Engineer: The target is a bacterial protein containing a putative transposase helix-turn-helix domain, with this sequence: MTKIRKAYRFQLKTNEEIESRLVRICGSARFVWNKCLAMNLDRLEKKQPIIWYNELAFWLTLWKRSVEYGFLKECPSQVLQQKLMDLDRAFRDGFDRNQPL

The starting design is a 94-residue minibinder: DPEKKLKNRLDYLLKEAKEDPEEFDEDDKLFLKNIKKLFEKSKDEDEEDIAALIERIREAIEIAEKINSDVKEPIIDVIKLFLEYLEELRKKKQ

Here is the predicted structure of the unmutated complex.
Amino acid sequence: MTKIRKAYRFQLKTNEEIESRLVRICGSARFVWNKCLAMNLDRLEKKQPIIWYNELAFWLTLWKRSVEYGFLKECPSQVLQQKLMDLDRAFRDGFDRNQPL
Amino acid sequence: DPEKKLKNRLDYLLKEAKEDPEEFDEDDKLFLKNIKKLFEKSKDEDEEDIAALIERIREAIEIAEKINSDVKEPIIDVIKLFLEYLEELRKKKQ
């Protein structure tokens, strides 16, 4: 029982470090989603063309190298890219439901 | 010919990025792949959409001039070539 309790306590410390990293990754993914969503919602309001995945991904790679958004480099690229694909899909699905084509 | 100049530059840099992963990281490769896709899609865009894209690419140049990257100059050069191509494309569609 003592060895089992020590193993759980050590695992809890490891989990806390993992959870902190996951919070930062989720925060970066949420930031990218919100930034790109706001850009496209503003364009819709102004009746300007939507920015789709390939251009959003182009912007993402510039932001990751900037001083202001360099923290995004700490997030796995695949996570951020998937968020952009998800956003693109959400806008395409929204247009299909709201017609016209 | 801005179109040919841009295409050749992108193809060259994409080849260099595959052969030299120490100098070109995965984000550099993604940048080059995505700007090449934008270039290909732009051929079918109407003049109004090209004009809007031109304004966004001018903003991207300002950001690119402030980036911290070992390949900053190739990145800026490719974006500037894309802008030149888009401005020429816009004239052809007017």

Where do they meet?

Analyst: Mainly along a helical stretch of the target with hydrophobic F58, W59 and L62. Target P49, N54 and E55 lie toward one end, and positively charged K64 and R65 toward the other. The binder covers this surface mostly with helices 2 and 3. Every structure and outcome here is computed, so anything said about binding is a prediction and not a measurement.

Engineer: What does K91→R do, in binder helix 4?

Analyst: It ranks about the same and is not kept. Neither side chain holds a contact with the target, and the charge is unchanged. A salt bridge appears elsewhere, between binder D27 and target K73, without a clear benefit.

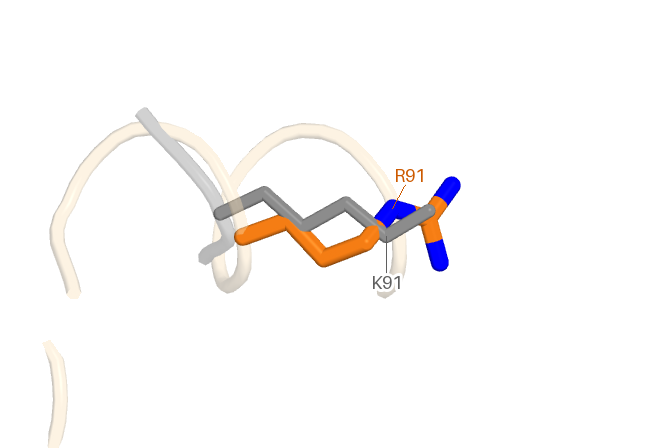
K91→R, with no target residue near enough to draw; close-ups show old side chains in gray, new ones in orange and target residues in blue. Throughout, dashed lines are the polar contacts of just the one model drawn; the text goes by what most predictions agree on, which may be fewer bonds.

Engineer: And L38→M, in helix 2?

Analyst: This mutant ranks higher and becomes the working design. Methionine packs against target N54, E55 and F58, just as leucine does, so the contacts alone don't explain the gain. Its unbranched, flexible side chain may fit that surface more comfortably while staying hydrophobic.

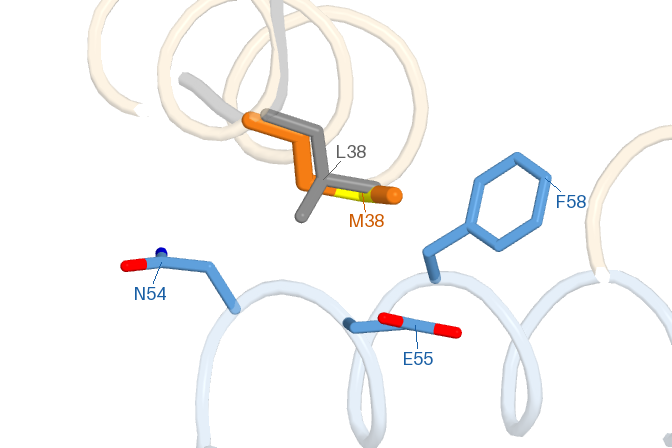
L38→M beside target N54, E55 and F58.

Engineer: What about I57→M, in helix 3?

Analyst: It ranks better, and the working design now carries both methionines. Old and new side chains both rest against target F58. Elsewhere, binder D25 and D27 gain salt bridges to target K73, and binder A52 meets target P49. Replacing a branched isoleucine may let the binder settle differently around the aromatic ring.

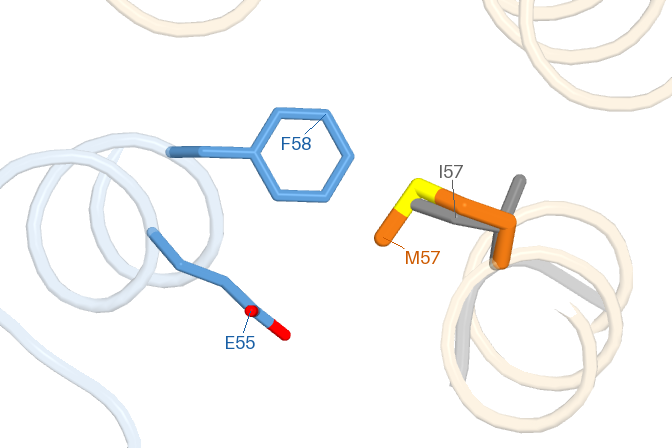
I57→M with target E55 and F58.

Engineer: Suppose helix 3 takes a charge reversal, E48→R.

Analyst: The ranking is essentially unchanged, so the working design keeps E48. The glutamate has no persistent target contact, whereas arginine hydrogen-bonds to the backbone of target K47. Such a bond at the rim probably competes with water and adds little.

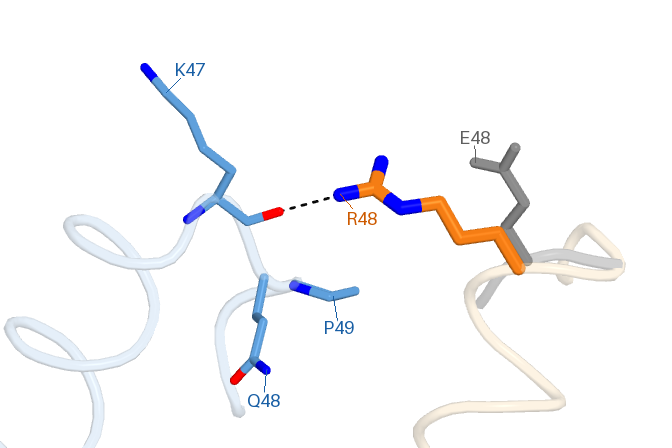
E48→R near target K47, Q48 and P49.

Engineer: How does A64→K fare, also in helix 3?

Analyst: It ranks lower and is dropped. Alanine only grazes target L62, and lysine finds no lasting partner. Its surroundings shift: binder I67 moves from target R65 to S66, binder I63 meets target L62, and binder S69 hydrogen-bonds to the R65 backbone. The salt bridges to target K73 also go. A long, charged side chain may be hard to accommodate so near the hydrophobic patch.

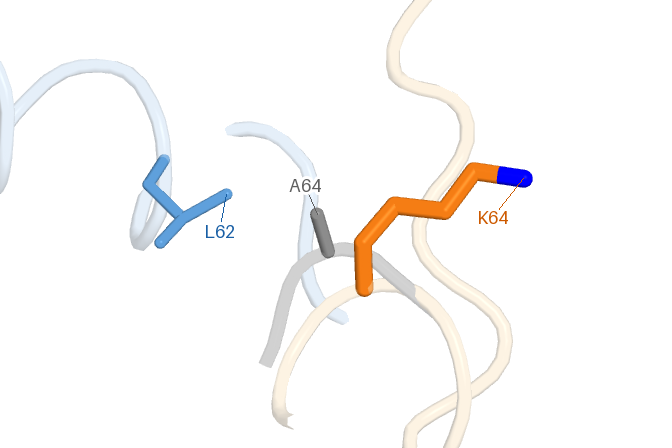
A64→K next to target L62.

Engineer: Back in helix 2, what happens with M38→R?

Analyst: That mutant ranks far worse, and M38 stays. Arginine still lies against target E55 and even forms a salt bridge with it, but gives up methionine's packing on N54 and F58. Binder A52 also leaves target P49. Since leucine and methionine both reach F58 and both outrank arginine, I infer that hydrophobic cover matters more here than pairing charges.

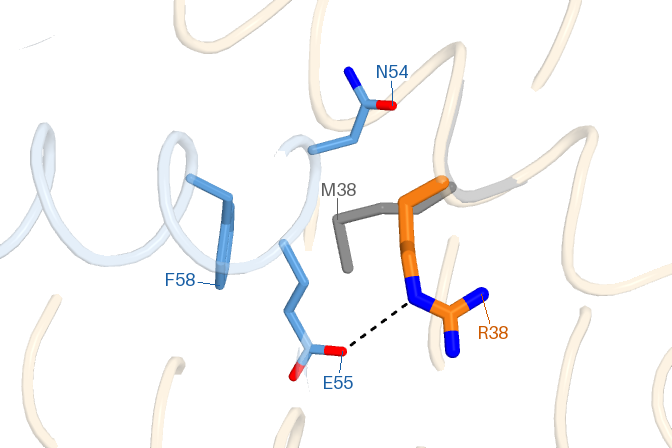
M38→R with target N54, E55 and F58.

Engineer: Take E26→D and I35→V in helix 2, together with D49→S in helix 3.

Analyst: The combination ranks about level, and none of it is carried forward. All three side chains get smaller. Binder position 26 loses its hydrogen bond to target Q78, valine still packs against target F58, and serine only brushes target P49, where aspartate makes fuller contact. The trimming seems tolerated, though individual effects could cancel.

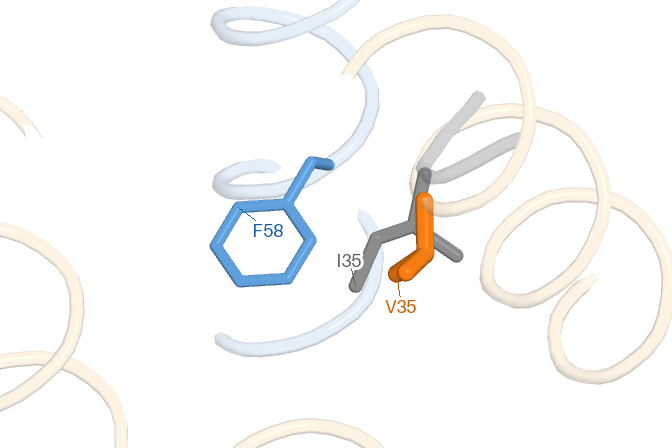
I35→V beside target F58.

Engineer: What does L30→F do in helix 2?

Analyst: It ranks neither clearly higher nor lower, so L30 remains. The ring keeps leucine's contact with target Q81 and also reaches A57. Meanwhile binder D27 gains a hydrogen bond to target S77 but loses its packing against K64, and the K73 salt bridges disappear. The extra bulk seems to exchange some contacts for others.

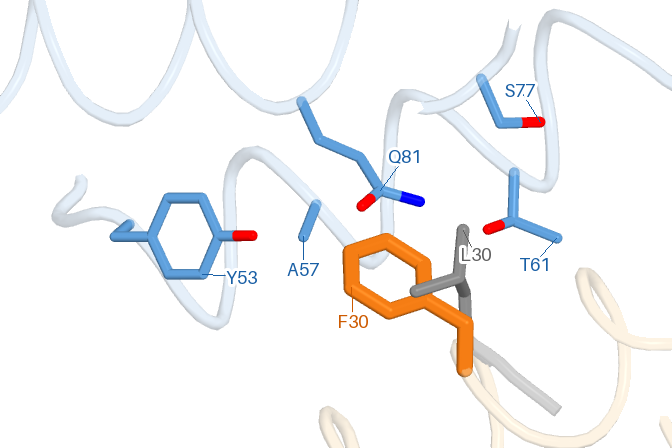
L30→F among target Y53, A57, T61, S77 and Q81.

Engineer: And a small polar residue there, L30→S?

Analyst: Again the ranking holds steady, and leucine is retained. Serine hardly reaches target Q81, while binder D27 picks up the hydrogen bond to target S77. With leucine, phenylalanine and serine ranking alike, packing from this position probably contributes little.

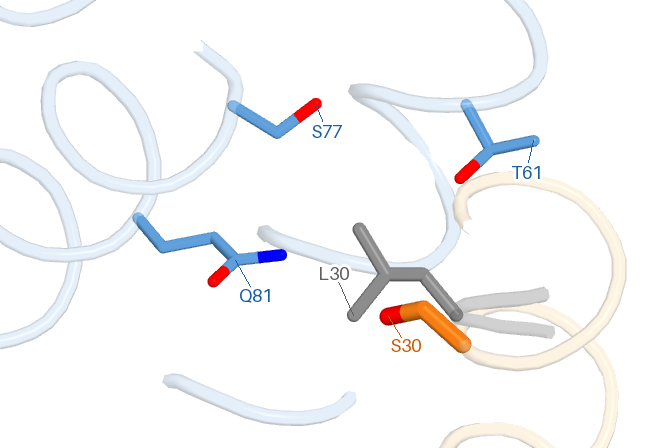
L30→S near target T61, S77 and Q81.

Engineer: How about D27→Y, in the same helix?

Analyst: The mutant ranks worse and is set aside. Aspartate forms salt bridges with target K64 and K73. Tyrosine packs against target T61, K64 and S77 and hydrogen-bonds to K64, but has no charge to offer either lysine. Binder D25 loses K73 too. Because L30→F sheds the K73 bridges without a clear cost, the likelier problem is losing the negative charge beside K64, or crowding that spot with a ring.

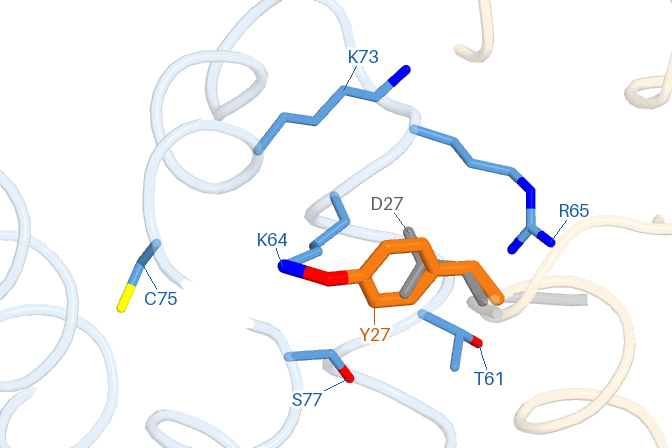
D27→Y with target T61, K64, R65, K73, C75 and S77.

Engineer: What comes of K4→E, in helix 1?

Analyst: It makes no real difference to the ranking and is not adopted. Neither residue keeps in contact with the target, so reversing the charge presumably just alters the binder's outer surface.

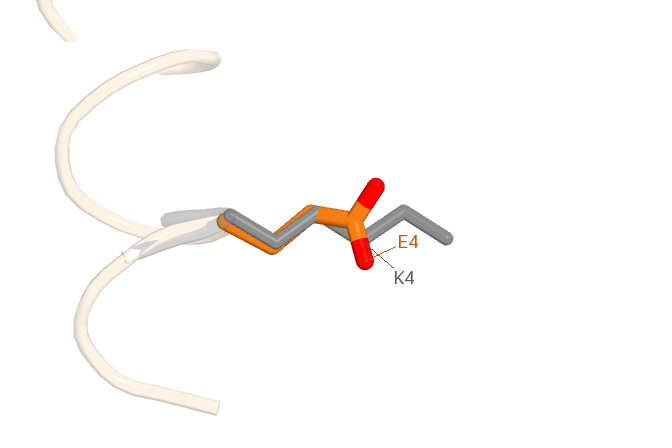
K4→E, with no target residue within drawing range.

Engineer: And D25→E, in the loop before helix 2?

Analyst: It ranks much like the working design, which keeps D25. Aspartate pairs with target R65 and K73, while the longer glutamate pairs only with R65. Binder M38 also slips off target N54. The negative charge is preserved, and its exact reach seems unimportant.

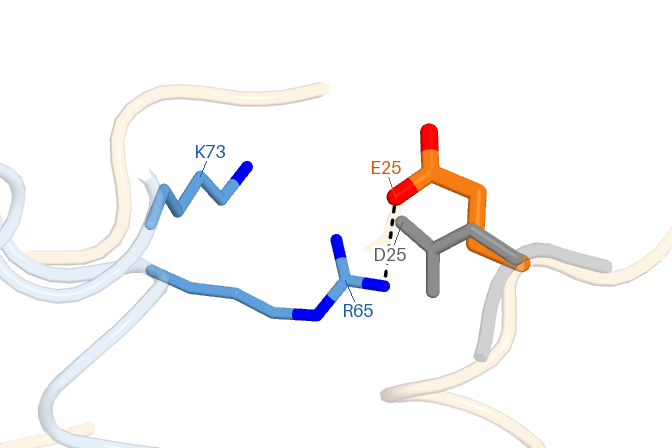
D25→E beside target R65 and K73.

Engineer: What if helix 2 takes K37→A?

Analyst: The ranking barely moves, and K37 stays. Alanine packs against target N54 as lysine does, which suggests that the base of the side chain is enough and the charged tip is dispensable. Binder A52 loses target P49 at no evident cost.

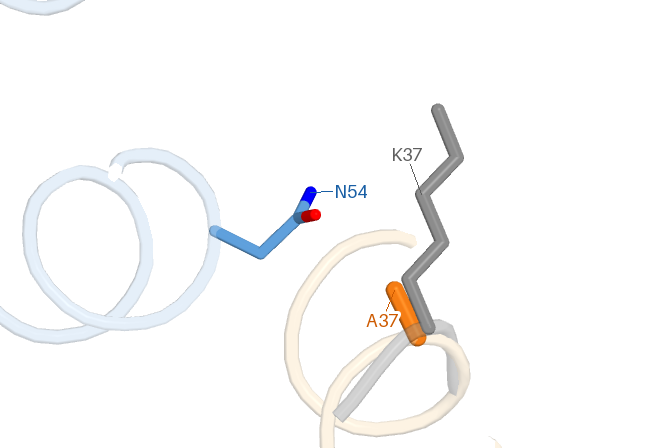
K37→A next to target N54.

Engineer: Now take E48→R, D49→E and I63→M together, all in helix 3.

Analyst: This mutant ranks higher, and all three mutations enter the working design. R48 packs against target P49, where E48 has no steady contact, and E49 keeps aspartate's contact with that proline. Isoleucine at binder position 63 touches target W59, but methionine extends across W59, L62 and W63, a good match for a flexible hydrophobic chain. That is an appealing explanation, especially as E48→R alone changes little, but I63→M never appears alone, so the gain belongs to the group.

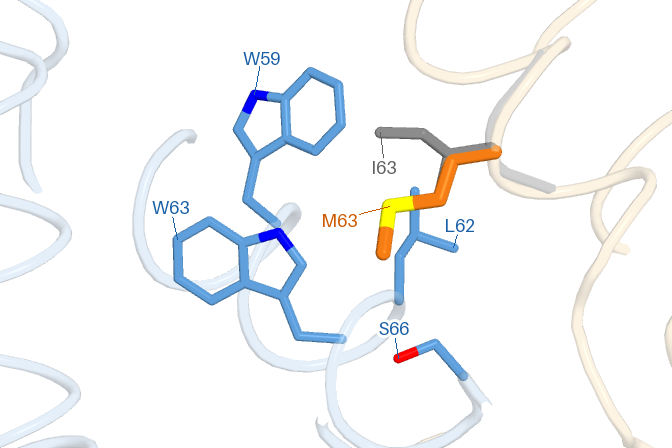
I63→M with target W59, L62, W63 and S66.

Engineer: What about K7→E in helix 1, F31→L in helix 2 and I67→F in the loop after helix 3?

Analyst: Together they rank about the same, and none is kept. Binder position 7 stays clear of the target. Leucine preserves phenylalanine's contacts with target F58, T61 and L62, so an aromatic ring may be unnecessary there. F67 lies against target S66, whereas I67 lies against R65. Binder D27 and N68 lose their backbone hydrogen bonds with target R65, while binder D70 and V71 now pack against it, perhaps compensating.

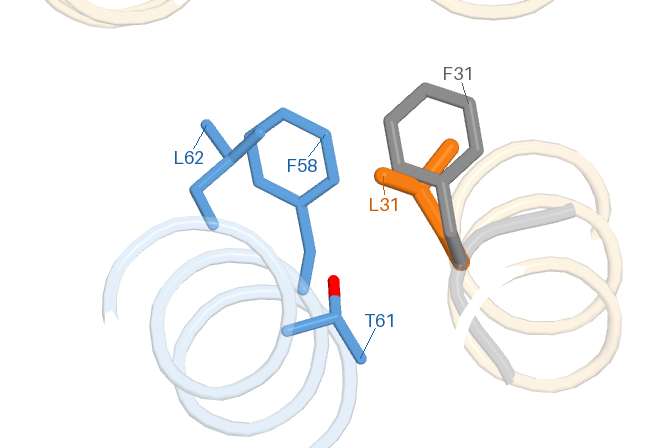
F31→L beside target F58, T61 and L62.

Engineer: And E49→D, restoring the original residue in helix 3?

Analyst: There is no clear change in rank, so E49 remains. Glutamate packs against target P49, and the shorter aspartate only skims it. This suggests that D49→E is not essential to its group's gain, leaving I63→M, alone or with E48→R, as the likelier source.

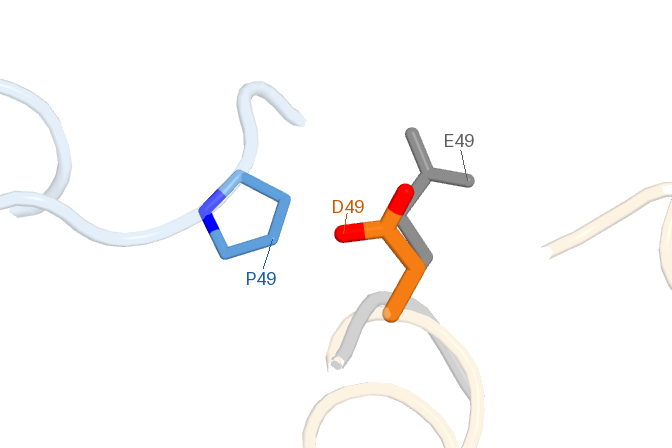
E49→D near target P49.

Engineer: Which design is best overall?

Analyst: The one carrying L38→M, E48→R, D49→E, I57→M and I63→M. It ranks far higher than the starting design, and its interface is predicted with confidence. Its sequence is: DPEKKLKNRLDYLLKEAKEDPEEFDEDDKLFLKNIKKMFEKSKDEDEREIAALIERMREAIEMAEKINSDVKEPIIDVIKLFLEYLEELRKKKQ

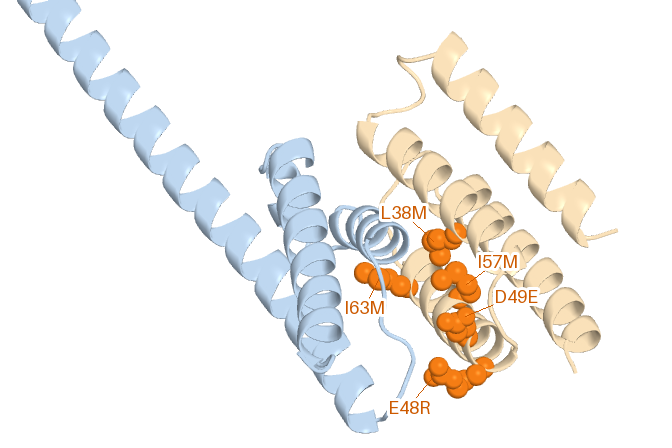
The whole final complex, with the target in pale blue, the binder in pale orange and side chains that differ from the start as orange spheres.

Engineer: So what does this target want from a binder?

Analyst: The predictions favor hydrophobic cover for target F58, W59, L62 and W63. Binder F31, I35, M38, M57, A60 and I79 surround F58, and M63 spans the other three. Methionine outranks the branched starting residues at 38 and 57, and is part of a favorable combination at 63. Smaller hydrophobic residues appear tolerated at 31 and 35, though only tested alongside other mutations.

Around that core, the models favor acidic residues facing the target's positive charges, most clearly binder D27 against target K64 and K73, with D25 and D28 nearby. Binder N34 hydrogen-bonds to target N54 and binder R56 pairs with target E55, but neither is tested by mutation. Binder positions 30, 37 and 49 look permissive, and the swaps at 4 and 91, away from the target, change little.

The predictions argue against arginine at binder position 38, even with a salt bridge on offer, against lysine in place of the small A64, and against trading the charge of D27 for tyrosine's bulk. They favor keeping the center hydrophobic and closely fitted, with charge pairing around its edges.